An aspartate sits on a helix of our target, a Co-chaperone DjlA N-terminal domain-containing protein from Bacteroidales, with a glutamate one turn away and hydrophobic side chains alongside. Facing it is an antibody Fv. Every structure and outcome here is computed, and none is measured.

The target: MLKRDFIMVQIEELGKVLAQLFDIRHDSNDGKSASLIDTLYTSLKIDKHQALTMDLETLRIKLDQGDHAGLQRMELIAKTMLEESFHNSIEARALLTKAKDILTYIQKSDQTFSLERVELIDFISNLLKD

The starting Fv: VH: QVQLVQSGAEVKKPGSSVKVSCKASGGTLSSLFIHWVRQAPGQGLEYLGYILDAFDETNYNEKFKGRVTITADKSTSTAYMELSSLRSEDTAVYYCARLTFGGYFSKQSYWGQGTMVTVSS VL: DVVMTQSPLSLPVTLGQPASISCRSSQSLEVFPGIYGLYWFQQRPGQSPRRLIYKASNRSSGVPDRFSGSGSGTDFTLKISRVEAEDVGVYYCMQVAHFPPTFGQGTKLEIK

Backbone model:
Amino acid sequence: MLKRDFIMVQIEELGKVLAQLFDIRHDSNDGKSASLIDTLYTSLKIDKHQALTMDLETLRIKLDQGDHAGLQRMELIAKTMLEESFHNSIEARALLTKAKDILTYIQKSDQTFSLERVELIDFISNLLKD
Amino acid sequence: QVQLVQSGAEVKKPGSSVKVSCKASGGTLSSLFIHWVRQAPGQGLEYLGYILDAFDETNYNEKFKGRVTITADKSTSTAYMELSSLRSEDTAVYYCARLTFGGYFSKQSYWGQGTMVTVSS
Amino acid sequence: DVVMTQSPLSLPVTLGQPASISCRSSQSLEVFPGIYGLYWFQQRPGQSPRRLIYKASNRSSGVPDRFSGSGSGTDFTLKISRVEAEDVGVYYCMQVAHFPPTFGQGTKLEIK
């Protein structure tokens, strides 16, 4: 297995944790959400405060972890923040704002096109208008 | 539920322009993320472009760049697609859609009823 | 542009029998590790398209479980386990991994 393929498998596994978190929210089982959110932050080697307060370029470099997967990990962080916003009313607006900023940064930096990312940005923008 | 209602059919001469409207109704859409797709008679689907009004973002299929303009009016929840320099091969049903490519927080998509544009002399 | 090739283009099926539609892309449709920007739409006669499958294998809300999607990379399949009369129409695959989004030619499903 090439080193890049191994890293992509690890990132795919974290994406599955996100999908589980999404499913839990829709099943109204909030008791497990905090544990999965902690797992995502821990696995990405960043705490929530750092993720919320770092500027986007610094965040990208930190999440790159020396293996050039920084943008992929930024997308995982943004989705984690979006999911957390449904369980943390005090910080919800800050989480949503940062998630939108991260996704916008990825859209401009990655040069790859993703209609899903554009859709997420639109979804978060609508949430922030309330 | 949310509906996308398009303007009525049009018959146009070659070289003219057409502007198709797409009004969102039956719900609240505070930002307009609208895609435009067309279907020539007896043919498949062809993507024209999108507008995401929240970021002043439009993106056009290069095939139509220079002839297509997509706009939105938030005050009326209406998107518009204008196609200029019409040719007979532009005869098609034009659809607006709020497509949901990720099922992340939305599992539904909405298409307008279509607008037939006929280009003939 | 990414070329999407569907087969077959015409699919007559006996009521109650399975149907399978193939869609192949000229480039990988991976948008995120393990996630593919490949969608299936159904267009019933005289109607607007509706989404059946998103991200290669996920059924949209309200779509019967006799519909299933599979595939990865450049090769994708839509299956109908038992065709019903209401399934008549044209089926399109659509890629959204590369701009502009592009569609397959369509597969017309008819009851024999």

Binder residues carry HC or LC, for heavy or light chain, and are numbered sequentially along each; unprefixed residues are the target's. That aspartate, D122, starts in a salt bridge with HC R98, and the glutamate is E119. Each round mutates the incumbent, the best design so far, and only a superior variant is carried forward.

We begin with LC P101D, which is far inferior by the score. The proline only grazes L115, and the variant cannot be reliably placed on the target. A charge may be unwelcome beside this hydrophobic surface, but we have no new contacts to check.

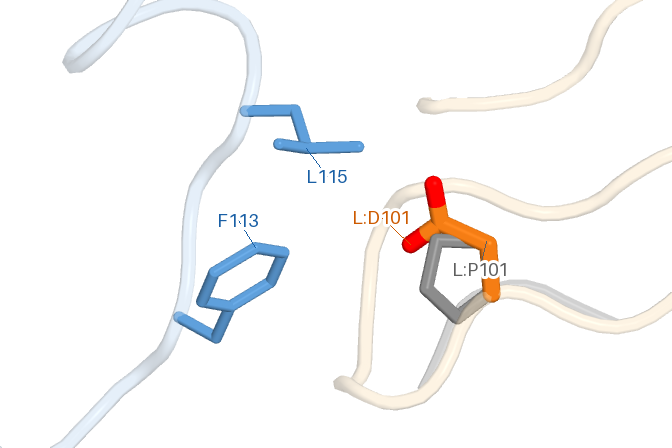
LC P101D is laid onto the earlier pose near F113 and L115, with the old side chain gray, the new orange and the target's residues blue. Each close-up shows one of several predicted models, with close polar atoms joined by dashes; only those that persist from model to model count as bonds in the text.

HC F33L is superior by the score and becomes the incumbent. In CDR-H1, leucine lies against V118, E119 and D122, just as phenylalanine does, while HC F55 shifts from K100 to T104. Perhaps a smaller, nonaromatic side chain fits this helix more comfortably.

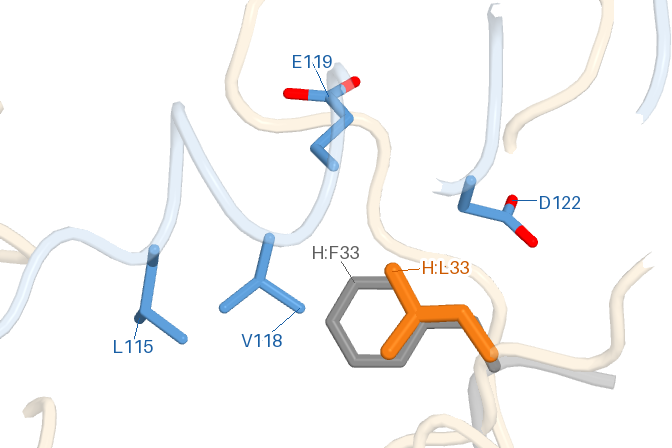
HC F33L is shown with V118, E119 and D122.

Next, HC F55I + T100G + F105I proves far superior, and all three stay. In CDR-H2, HC I55 keeps T104 and I121. In CDR-H3, HC G100 turns a faint touch on E119 into a backbone hydrogen bond, while HC I105 retains L120 and F123 but releases L82 and E119. Glycine may let the backbone approach the carboxylate, though no mutation can take individual credit.

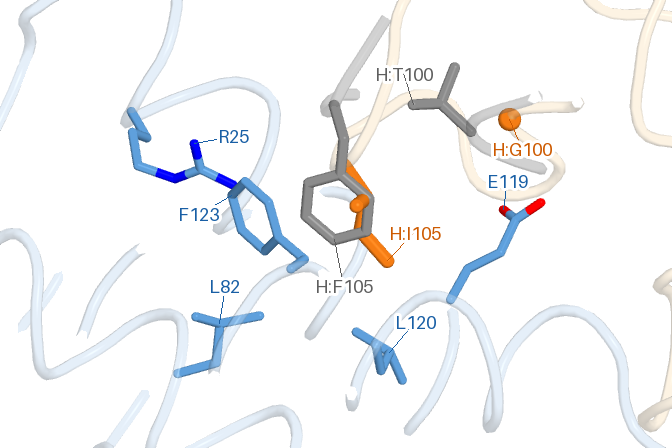
HC F105I + T100G appears with E119, L120 and F123.

With HC S31L + HC Y50H + LC Y39T, the design is inferior. Leucine gives up serine's hydrogen bonds to D122 and N126, histidine keeps F113 but loses V118, and threonine leaves L115. Any of these losses could matter.

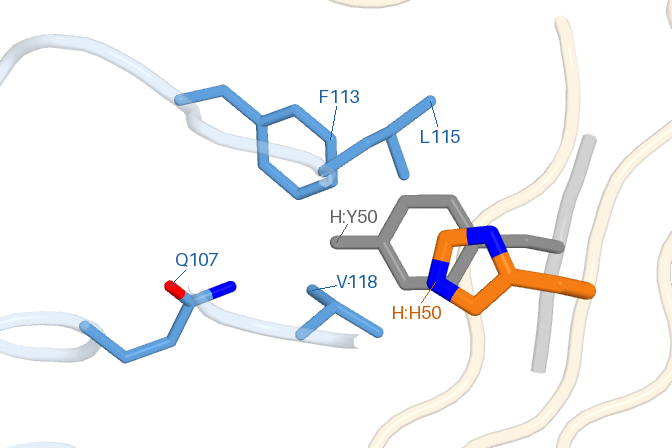
HC Y50H is shown with F113, L115 and V118.

HC S30Q + I55Q comes out far inferior. HC Q30 loses the backbone hydrogen bond to N126 and the contact with K129, while HC Q55 holds I121 without T104. The bond from HC E57 to Q107 also goes, suggesting that both loops sit less snugly.

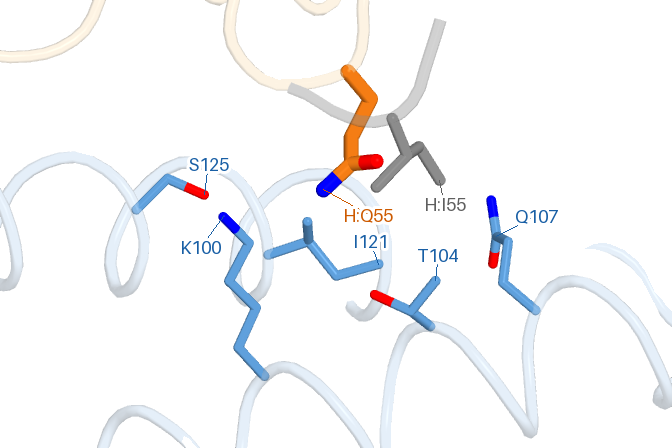
HC I55Q appears with T104, Q107 and I121.

By the score, HC L29S + S30D + L52F is also far inferior. HC S29 gains a hydrogen bond to D122, HC D30 forms a salt bridge with K129, and HC F52 keeps V118, I121 and D122. But CDR-H1 loses backbone bonds to N126 and D122, which may outweigh those attractive additions.

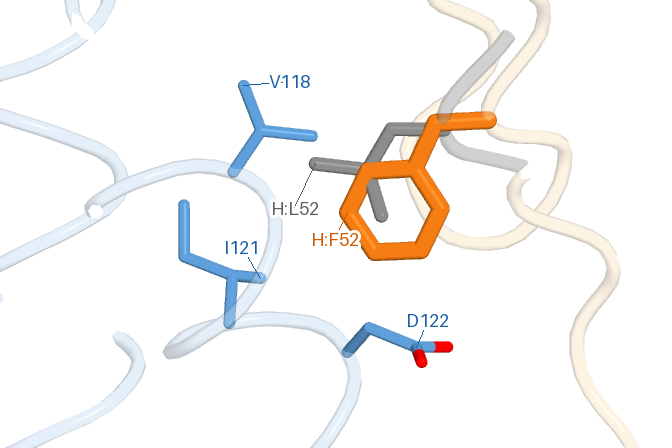
HC L52F is shown with V118, I121 and D122.

HC L33Q is about level with the incumbent, so leucine stays. Glutamine still rests on V118 and D122, and exchanges packing against E119 for a hydrogen bond. Size may matter more here than polarity.

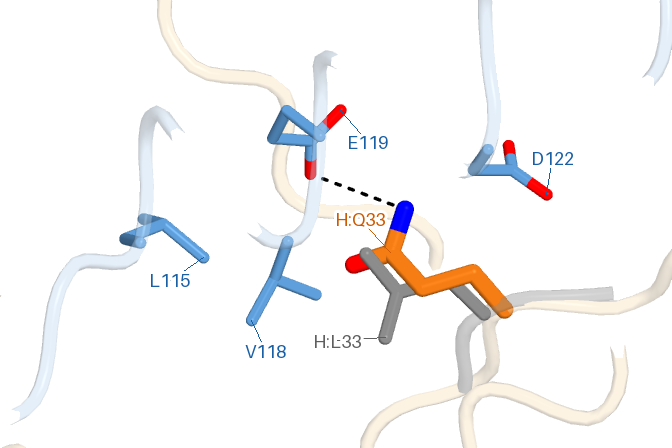
HC L33Q appears with V118, E119 and D122.

Next door, HC L32Y is inferior. Where leucine hardly reaches D122, the tyrosine residue bonds to it through the backbone and leans on N126. However, HC S30 loses K129 and HC S31 loses its backbone bond to N126, so the ring may gain at its neighbors' expense.

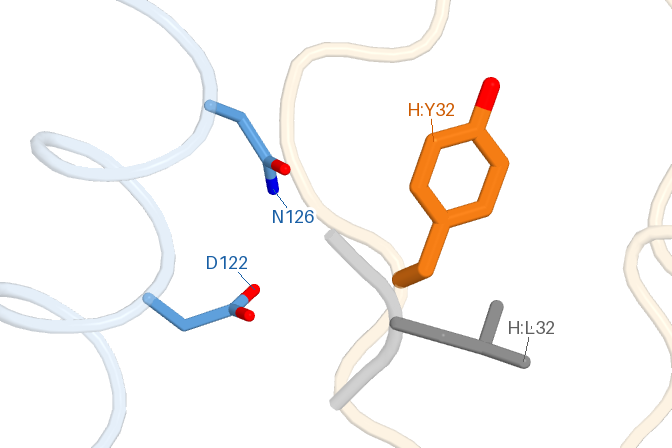
HC L32Y is shown near D122 and N126, with the old binder laid onto the new pose.

The round with HC Y50T is far inferior by the score. This CDR-H2 tyrosine spans F113 and V118, whereas threonine merely brushes L115. Because the mutation stands alone, it is good evidence that this hydrophobic patch prefers the ring's reach and breadth.

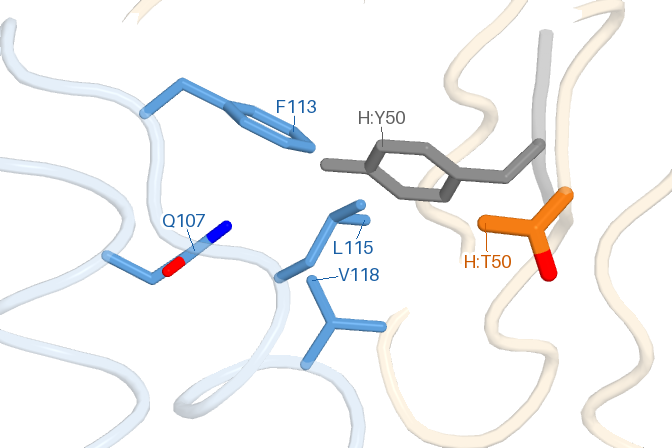
HC Y50T appears with F113, L115 and V118.

HC L29T leaves the score essentially unchanged. Both side chains only skim N126, so there seems little at the interface to gain or lose.

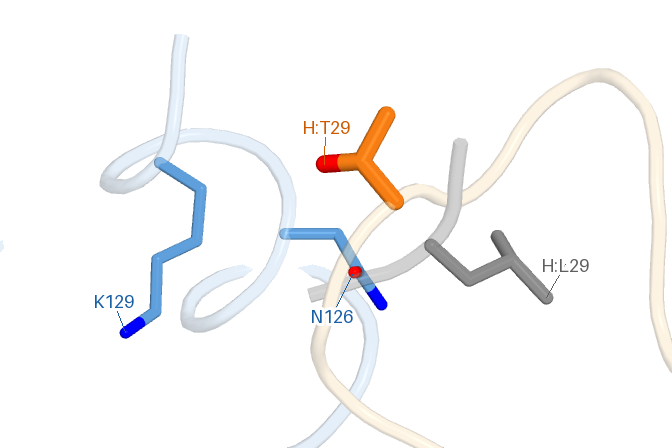
HC L29T is shown with N126 and K129.

The pair HC L29I + Y50N is far inferior. Isoleucine drops a marginal contact with N126, while asparagine loses V118 and only grazes F113 and L115. Given the threonine result at HC 50, the missing ring is the likelier cause.

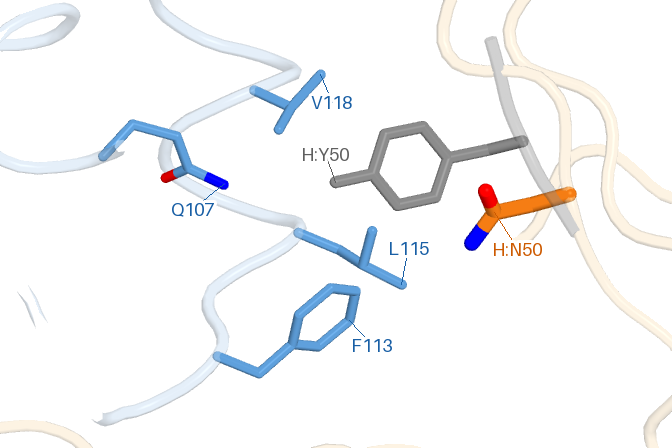
HC Y50N appears with F113, L115 and V118.

For HC I55A + F101N + G103I, the result is inferior. Alanine loses T104 and scarcely reaches I121. HC N101 gives up L115, E116 and a backbone bond to E119, now simply resting against that glutamate, and HC 103 remains at the fringe of F22. Reduced hydrophobic coverage is a plausible explanation.

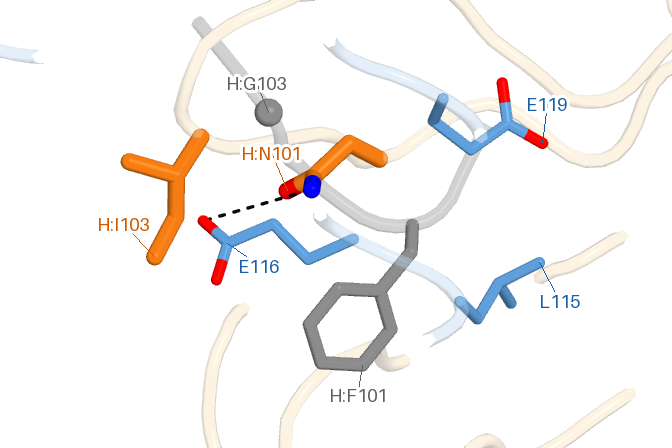
HC F101N + G103I is shown with L115, E116 and E119.

HC I105S + LC P101L is superior by the score and takes over as incumbent. Serine lets go of L120, keeps F123 and adds a hydrogen bond to E119. In CDR-L3, leucine meets F113 as proline does. A hydroxyl suits a carboxylate and leucine suits an aromatic ring, so either could contribute.

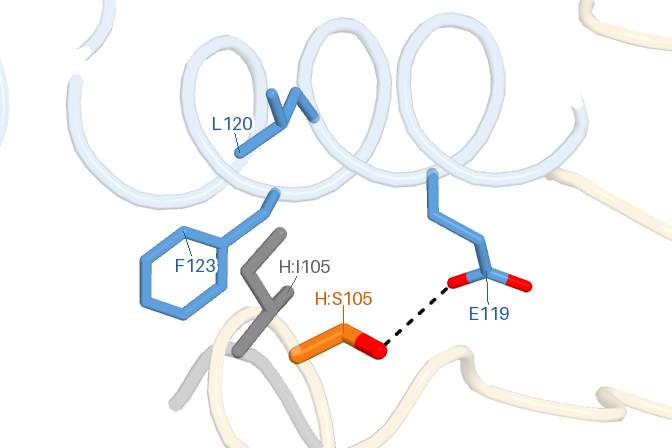
HC I105S appears with E119, L120 and F123.

HC S30F + HC S31D + LC F32V roughly ties. HC F30 keeps the backbone bond to N126 but lacks serine's side-chain bonds. HC D31 trades D122 for a hydrogen bond to S125 and a salt bridge with K129. LC V32 retains I11 without E12 or G15. Gains and losses may cancel.

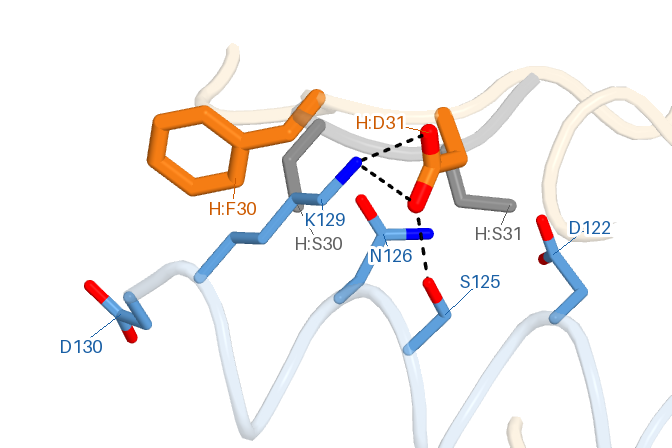
HC S30F + S31D is shown with D122, S125, N126 and K129.

On the light chain, LC F32T + Y39F + L101F scores about the same. Threonine holds I11 while shedding E12 and G15, LC 39 stays marginal to L115, and LC F101 adds L115 to its contact with F113. The ring at LC 32 looks dispensable, though the other mutations could be compensating.

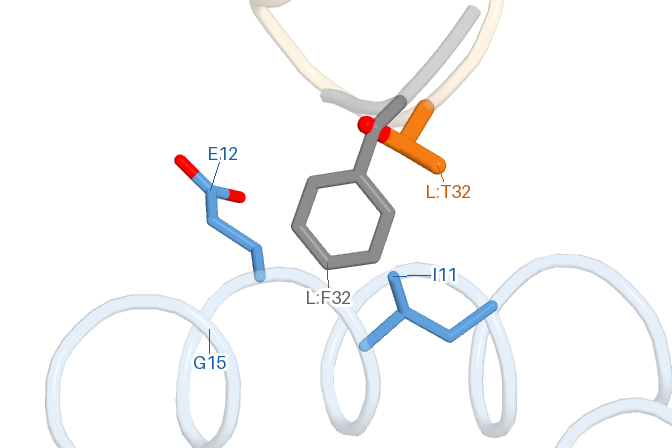
LC F32T appears with I11, E12 and G15.

HC S30N is on a par with the incumbent. Asparagine loses D130 and the side-chain bond to N126, yet preserves the bond to the S125 backbone, its own backbone bond to N126 and the contact with K129. Apparently that suffices.

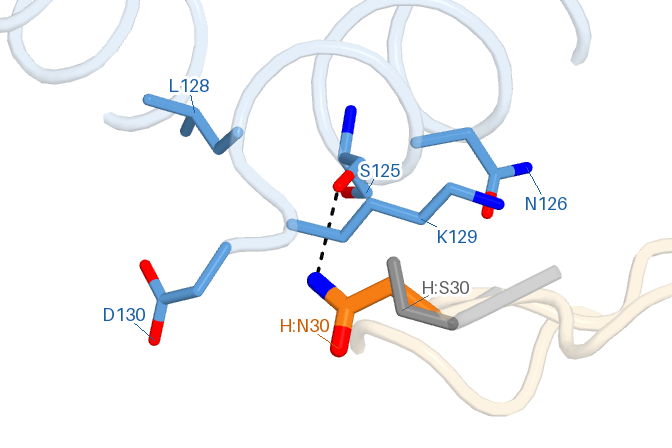
HC S30N is shown with S125, N126, K129 and D130.

HC F101Y makes no appreciable difference. Either ring covers L115, E116 and E119, and the added hydroxyl finds no new target partner.

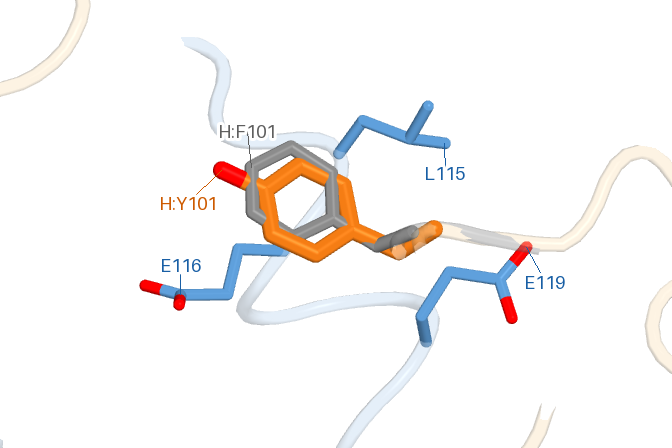
HC F101Y appears with L115, E116 and E119.

The best design overall, far superior to the start by the score and with a confidently predicted interface, carries HC F33L + F55I + T100G + F105S together with LC P101L.

Its sequence: VH: QVQLVQSGAEVKKPGSSVKVSCKASGGTLSSLLIHWVRQAPGQGLEYLGYILDAIDETNYNEKFKGRVTITADKSTSTAYMELSSLRSEDTAVYYCARLGFGGYSSKQSYWGQGTMVTVSS VL: DVVMTQSPLSLPVTLGQPASISCRSSQSLEVFPGIYGLYWFQQRPGQSPRRLIYKASNRSSGVPDRFSGSGSGTDFTLKISRVEAEDVGVYYCMQVAHFPLTFGQGTKLEIK

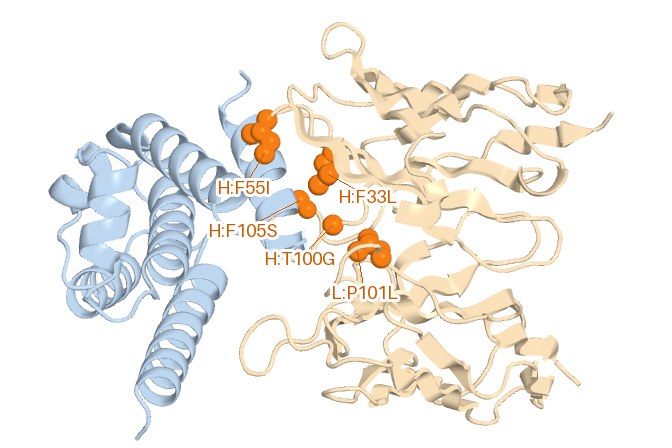
The whole final complex has the target in pale blue and the binder in pale orange, with side chains that differ from the start as orange spheres.

So what does this target want? The predictions favor hydrogen-bond partners along its acidic helix: the HC G100 backbone and HC S105 for E119, HC S31 and the positive HC R98 for D122, and the CDR-H1 backbone for N126. At HC 33, they prefer a medium side chain, leucine or glutamine, over phenylalanine.

Around that polar core, they favor hydrophobic cover. The clearest case is HC Y50 across F113 and V118. It is joined by aliphatic HC L52 and HC I55 at I121, phenylalanine or tyrosine at HC 101 over L115, and a nonpolar LC 101 beside F113, although several of these preferences rest on combined mutations.

They disfavor small polar residues at HC 50, aspartate at LC 101 and tyrosine at HC 32. And they suggest judging each new contact by what it displaces, since even an added salt bridge can accompany weaker predicted binding when the surrounding loop loses its backbone hydrogen bonds.